A nanobody against a DUF3144 protein from Acinetobacter

This site on the Acinetobacter DUF3144 domain-containing protein mixes nonpolar side chains with amides and charges of both signs, spread over helices and an adjoining loop. A binder has to cover the greasy parts without stranding polar groups away from water or a partner. All structures and effects on binding here are computed, so they are presumably reasonable guesses, but none is measured.

Target sequence: MNTSNSHSKTDQFDQTILNRLLAEDFGQPQLSDLAFYKLRAAAQIGNAISAMRNATNQHDFTQALNQADAFITAALDYEFIDLSEKAVWLEEMAAVVRIQTIGESA

Starting nanobody: QVQLVESGGGLVQPGGRLRLSCAASGFTFPILLMQWYRQSPGTERELVAAIAGQSDKSDYGDSVKGRFTISRDNAKTTVYLEMNSLKPEDTATYYCSAEANNKYYWGRGTQVTVSS

Computed backbone of the complex, before any changes:
Amino acid sequence: MNTSNSHSKTDQFDQTILNRLLAEDFGQPQLSDLAFYKLRAAAQIGNAISAMRNATNQHDFTQALNQADAFITAALDYEFIDLSEKAVWLEEMAAVVRIQTIGESA
Amino acid sequence: QVQLVESGGGLVQPGGRLRLSCAASGFTFPILLMQWYRQSPGTERELVAAIAGQSDKSDYGDSVKGRFTISRDNAKTTVYLEMNSLKPEDTATYYCSAEANNKYYWGRGTQVTVSS
């Protein structure tokens, strides 16, 4: 546990994505487990794409894009979205990338 | 700072309807979910309904599915809970909550009492 912290940057990112997606903090009330996780997945992906849309510099844009991709990947792995939904999210991301010019100014 | 203010609670007869409102202000970061919770004395707080901050996707507790509807104003600062076919077991304090910045924010609650 403690001895791996210096090498755990990727692990922290992945764990942060999973924690946000799975909402495993105790004290949170129950909903239908699958429907709630599907709701949360859509909310996380939507917010990450919104952050891409609103970014004003390359760092923030790239960070938001990486988060959107990570949420989509994890949501598909957990079956909170299906391939059809993934394709819709990827097209929405692509549309944002096509209209952004800040990705070239870093 | 962040503020959530509920309104619309009251006394209603079984089979009746109420509409709760939650006005959100002071959020400087995106809201992930807006939620309605309820709690009766001596019970644990339960999640009643949730809606995403950026989409119309929503979900409901089993005991309220088909009777309650969560929605969001186009102005994006107010969330509603339309409660139909109310039952005595729906009697509770209803709390608005926002999940944002990996934290939960809470309103003060509004009382709903369903009684003959």

Numbering is sequential along each chain, with no antibody scheme. Substitutions are always in the binder, and each candidate is built on and compared with the template, the best design so far.

The first candidate has tyrosine in place of Asp59, a CDR2 residue resting against target Leu31. Predicted affinity following this substitution turns out higher, and the candidate becomes the template. The tyrosine hydrogen-bonds to target Asp33 and lies against it, Ala35 and Phe36, although binder Lys57 leaves target Ala42. In this setting, a ring with a hydroxyl probably suits the partly polar patch.

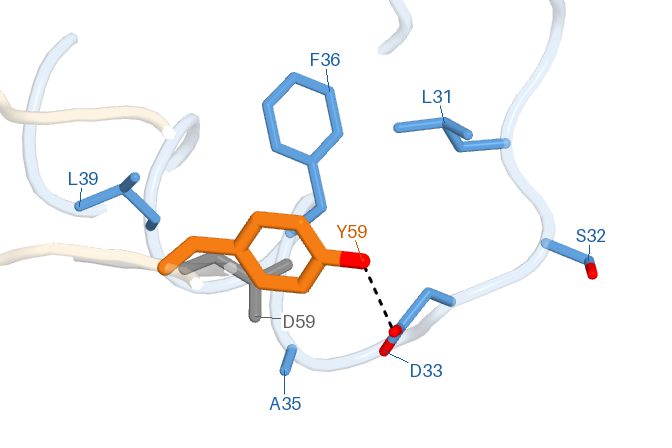
Tyrosine in place of Asp59 near target Asp33, Ala35 and Phe36, with the old side chain gray, the new one orange and target residues blue. Here and below, any dashes link polar atoms that lie close in one sampled model; a bond that most other predictions lack is treated as absent in the text.

Serine in place of Leu32 alters a CDR1 residue that sits against target Ala43 and Gln44. This variant shows greatly reduced binding in the prediction. Serine touches target Asn47 instead, and new contacts elsewhere, including a hydrogen bond from binder Glu99 to target Gln44, do not compensate. Leucine's nonpolar fit against the helix is the likely loss.

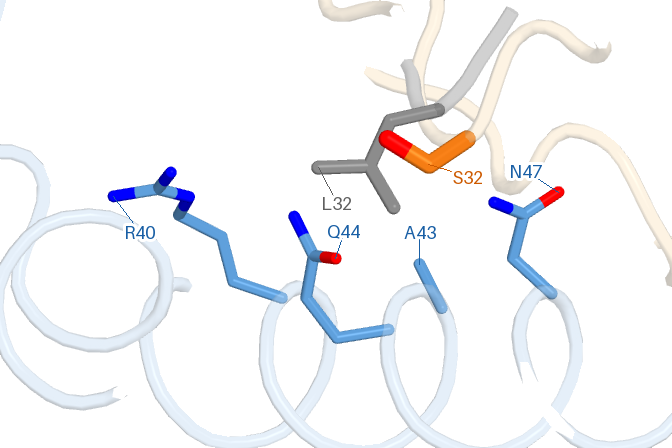
Serine in place of Leu32, with target Ala43, Gln44 and Asn47.

Alanine in place of Leu32 puts a methyl group at the same contact with target Ala43 and Gln44. With alanine present, the binder's hold is expected to loosen sharply. No reliable bound arrangement emerges, which suggests that nonpolar character is insufficient without leucine's reach.

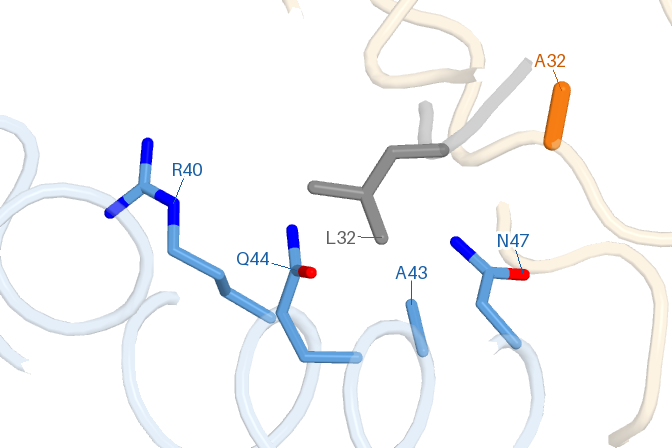
Alanine in place of Leu32, with target Arg40, Ala43 and Gln44.

In CDR3, phenylalanine in place of Tyr104 removes the hydroxyl from a residue that touches target Phe26 and Gln28 and hydrogen-bonds to Arg40. Computed affinity turns out about the same, so the template stays. The ring now meets target Asp25 and Phe26, and the lost hydrogen bond seems dispensable.

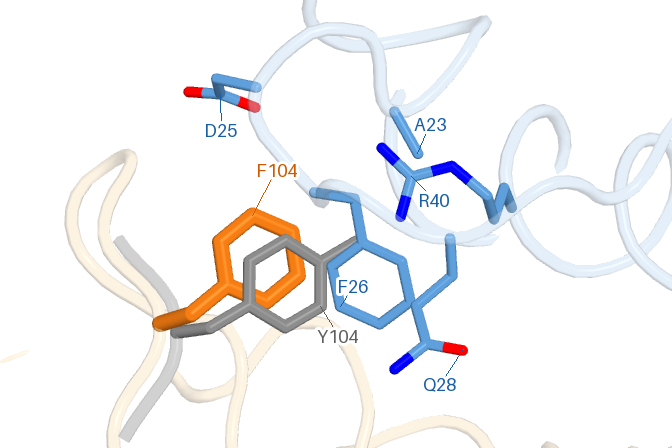
Phenylalanine in place of Tyr104, with target Asp25, Phe26, Gln28 and Arg40.

The next candidate combines aspartate in place of Tyr59, which contacts target Asp33, Ala35 and Phe36, with aspartate in place of Glu99, the CDR3 salt-bridge partner of target Arg40. It shows reduced binding in the model and is dropped. Asp99 keeps the bridge, while Asp59 only grazes target Ala35 and Leu39. The thinner packing may be responsible, but the shorter acid at 99 could also contribute.

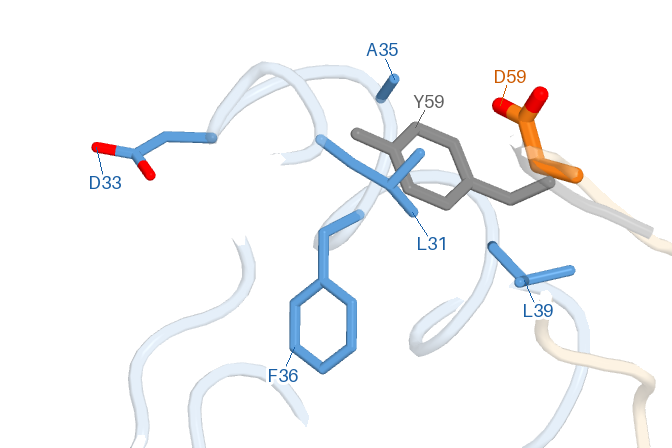
Aspartate in place of Tyr59, with target Asp33, Ala35, Phe36 and Leu39.

Asparagine in place of Ile31, which brushes target Asn47, comes with threonine in place of Leu32, the partner of target Ala43 and Gln44. With both present, the predicted hold loosens greatly. The complex cannot be placed with confidence. Losing leucine could account for this, leaving the effect of Asn31 unknown.

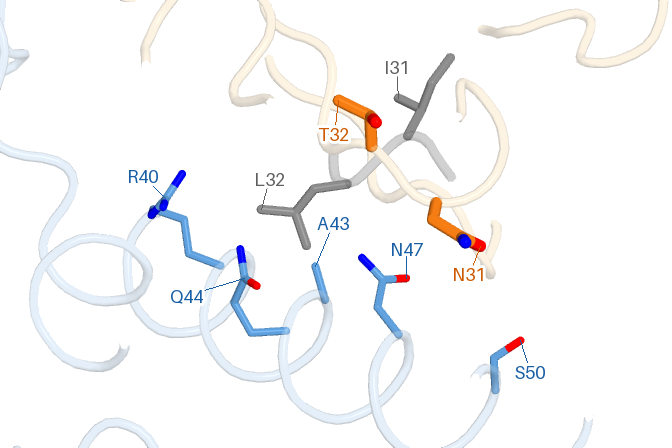
Threonine in place of Leu32 and asparagine in place of Ile31, with target Ala43, Gln44 and Asn47.

In CDR2, valine in place of Ala50, which touches target Phe36, accompanies asparagine in place of Gln54, which just reaches target Asn47. Modelled affinity turns out essentially unchanged, and neither is kept. Valine still meets Phe36, and Asn54 hydrogen-bonds to target Asn47 and the Ala43 backbone. Target Leu39 loses binder Leu33 but gains Lys57, so gains and losses may cancel.

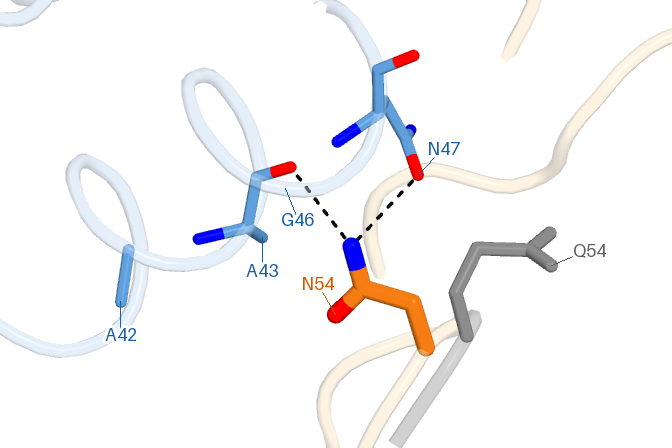
Asparagine in place of Gln54, with target Ala43 and Asn47.

Another candidate carries lysine in place of Tyr59, isoleucine in place of Asn102 and isoleucine in place of Tyr104. The old residues contact, respectively, target Asp33, Ala35 and Phe36; Arg20; and Phe26, Gln28 and Arg40, each with a hydrogen bond. The variant shows far weaker predicted binding. It has no dependable pose, perhaps because so many contacts are disturbed together, and no single substitution can be blamed.

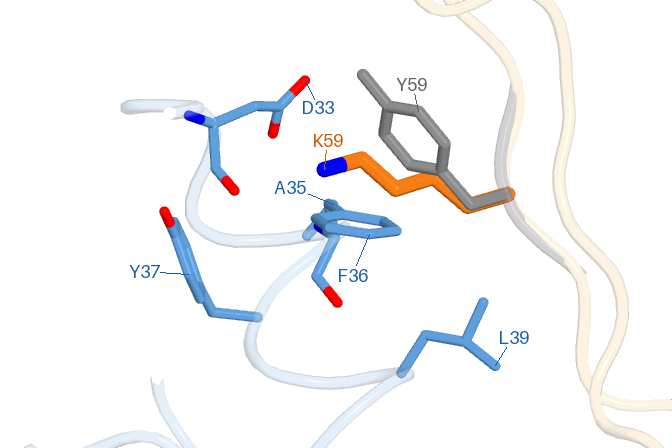
Lysine in place of Tyr59, laid onto the template's pose, with target Asp33, Ala35 and Phe36.

Arginine in place of Gln54 and phenylalanine in place of Ser58 change CDR2 residues that skim target Asn47 and Leu39, respectively, while glycine in place of Asn102 changes the CDR3 hydrogen-bond partner of target Arg20. With all three, the hold is expected to loosen, and the template stays. Both larger side chains make only glancing contact, and glycine merely grazes target Asp25. Leaving Arg20 without its partner is a plausible cost.

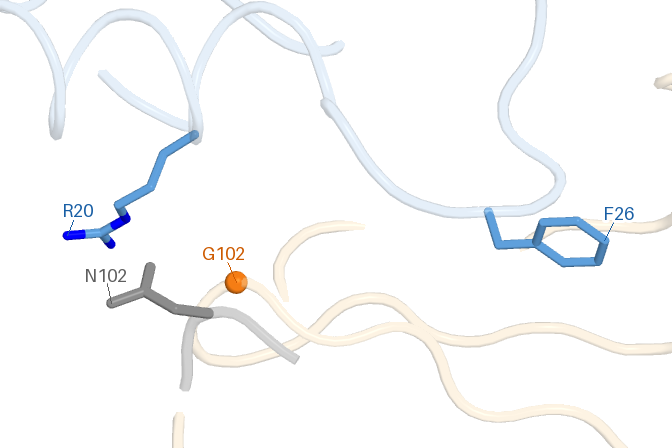
Glycine in place of Asn102, with target Arg20 and Phe26.

Asparagine in place of Gln54, at the light contact with target Asn47, is now paired with aspartate in place of Asn102, which hydrogen-bonds to target Arg20. Predicted affinity turns out higher, and both enter the template. Asn54 again bonds to target Asn47 and the Ala43 backbone, and Asp102 forms a salt bridge with Arg20. Charge pairing is a likely benefit, though neither substitution is tested alone.

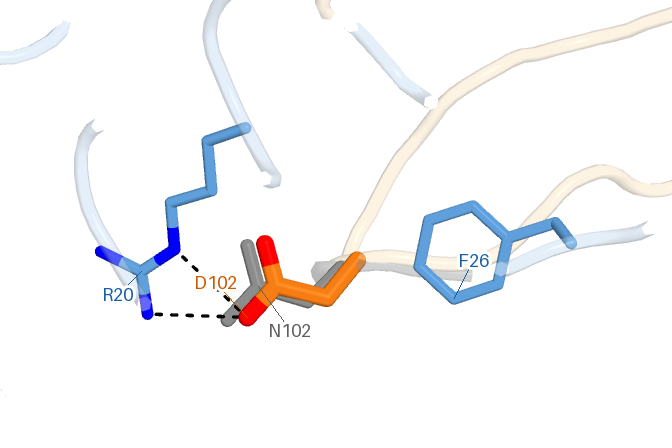
Aspartate in place of Asn102, with target Arg20 and Phe26.

A CDR2 candidate has glycine in place of Ala50, phenylalanine in place of Asn54 and arginine in place of Lys57. Ala50 lightly touches target Phe36 and Leu39, Asn54 bonds to target Ala43 and Asn47, and Lys57 skims target Leu39 and Ala42. The variant shows much reduced binding in the model. Phe54 lies on target Gly46, Asn47 and Ser50, and Arg57 pairs with target Glu85. These gains apparently cannot offset losing the hydrogen bonds at 54 and the contact of binder Leu33 with target Phe36.

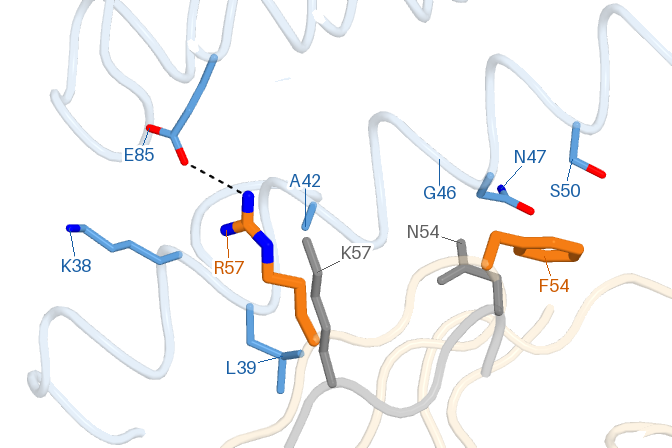
Phenylalanine in place of Asn54 and arginine in place of Lys57, with target Ala42, Asn47, Ser50 and Glu85.

Phenylalanine in place of Leu32 brings a ring to the contact with target Ala43 and Gln44. The predicted hold then loosens markedly. The ring keeps both neighbors and adds target Asn47, but binder Asn54 loses its hydrogen bond to that residue. The extra bulk probably disturbs the surrounding fit.

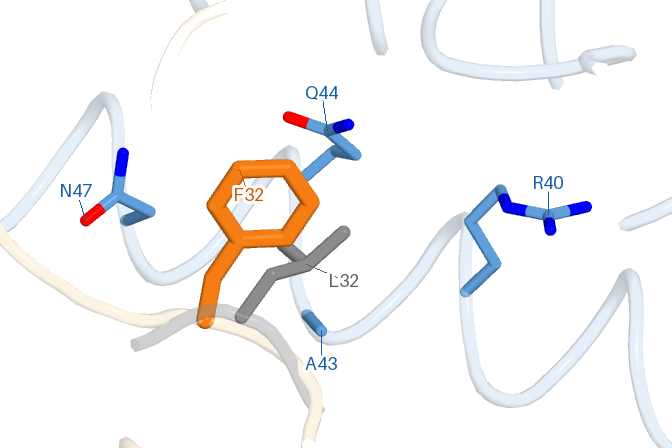
Phenylalanine in place of Leu32, with target Ala43, Gln44 and Asn47.

Leucine in place of Pro30 changes a CDR1 residue that scarcely reaches target Asn47. Computed affinity turns out about the same, and the template stays. Leucine makes fuller contact with Asn47, but nonpolar packing against an amide may be worth little.

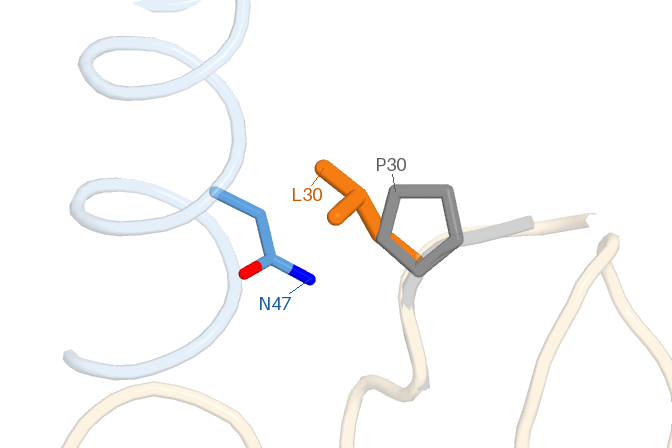
Leucine in place of Pro30, with target Asn47.

Leucine in place of Pro30, beside target Asn47, returns with leucine in place of Met34, a CDR1 residue with no steady target contact, and aspartate in place of Tyr59, which contacts target Asp33, Ala35 and Phe36. This variant shows improved predicted binding and becomes the template. Leu30 rests on Asn47, and Leu34 still has no steady contact. Asp59 sits against target Leu31, Ala35 and Phe36 and hydrogen-bonds to the Phe36 backbone, despite the like charge of Asp33 nearby.

Backbone hydrogen bonds also appear between binder Ile31 and target Asn47, and between binder Tyr37 and target Pro29. The binder may be seated differently, which could explain why aspartate now serves at 59, but no single substitution can take the credit.

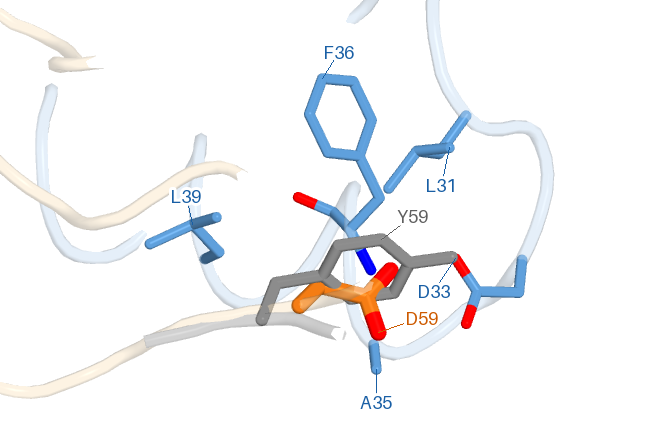
Aspartate in place of Tyr59, with target Leu31, Asp33, Ala35 and Phe36.

Tryptophan in place of Leu32 puts the largest side chain at the contact with target Ala43 and Gln44. With it present, the hold is expected to loosen drastically. No credible pose is found, consistent with a space that fits leucine closely.

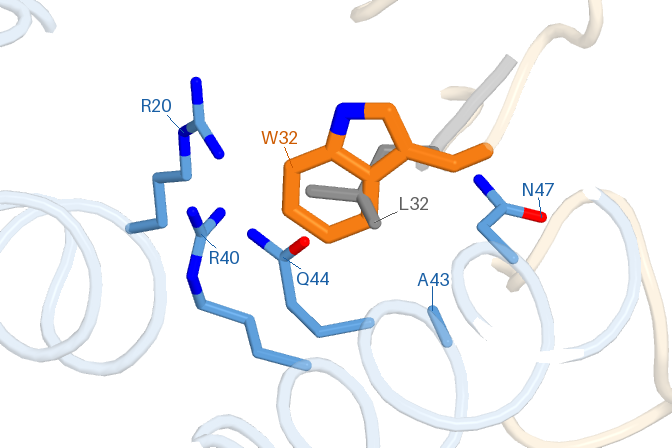
Tryptophan in place of Leu32, laid onto the template's pose, with target Ala43, Gln44 and Asn47.

Glycine in place of Ala50, which brushes target Phe36 and Leu39, is combined with lysine in place of Tyr104, which lies against target Phe26 and Gln28. Predicted affinity turns out far lower. Lysine keeps Phe26 and bridges to target Asp25, but binder Tyr37 leaves target Pro29 and binder Leu33 leaves target Phe36. The latter loss recurs in both Gly50 candidates, hinting that alanine supports this packing, though the missing ring may also matter.

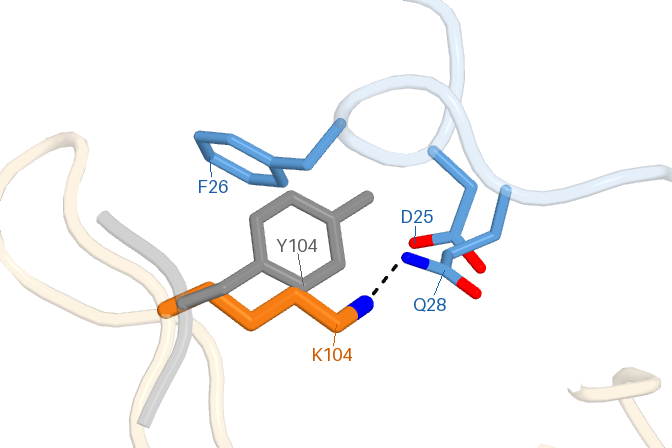
Lysine in place of Tyr104, with target Asp25, Phe26 and Gln28.

Glycine in place of Leu33 removes a CDR1 side chain lying against target Phe36 and Leu39. The variant shows greatly reduced binding in the prediction. Its placement is uncertain, probably because a hydrophobic anchor is gone and the loop is more flexible.

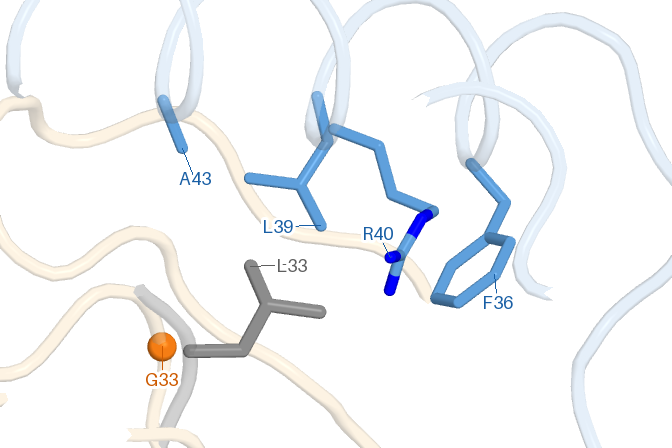
Glycine in place of Leu33, laid onto the template's pose, with target Phe36 and Leu39.

The best design overall has leucine in place of Pro30, leucine in place of Met34, asparagine in place of Gln54 and aspartate in place of Asn102, with the original Asp59 restored. It is predicted to bind far better than the start, with a confidently modelled interface.

Final nanobody: QVQLVESGGGLVQPGGRLRLSCAASGFTFLILLLQWYRQSPGTERELVAAIAGNSDKSDYGDSVKGRFTISRDNAKTTVYLEMNSLKPEDTATYYCSAEANDKYYWGRGTQVTVSS

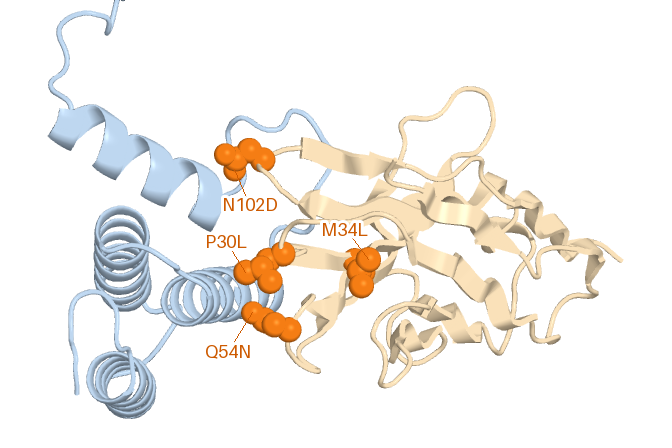
The final complex, with the target pale blue, the binder pale orange and side chains that differ from the start as orange spheres.

The predictions favor a nonpolar core of binder Leu32 on target Ala43 and Gln44, and binder Leu33 on target Phe36 and Leu39. Around it, they favor a short amide at 54 for target Asn47 and the Ala43 backbone, acids at 99 and 102 for target Arg40 and Arg20, and an aromatic ring at 104 for target Phe26. Binder framework residues Tyr37, Leu47 and Trp106 cover the target loop from Gln28 to Leu31. Position 59 takes tyrosine or aspartate, depending on the rest of the design.

The predictions argue against smaller or aromatic residues at 32 and against glycine at 33. Less conclusively, they disfavor glycine at 50 or 102, and salt bridges gained at the expense of existing packing.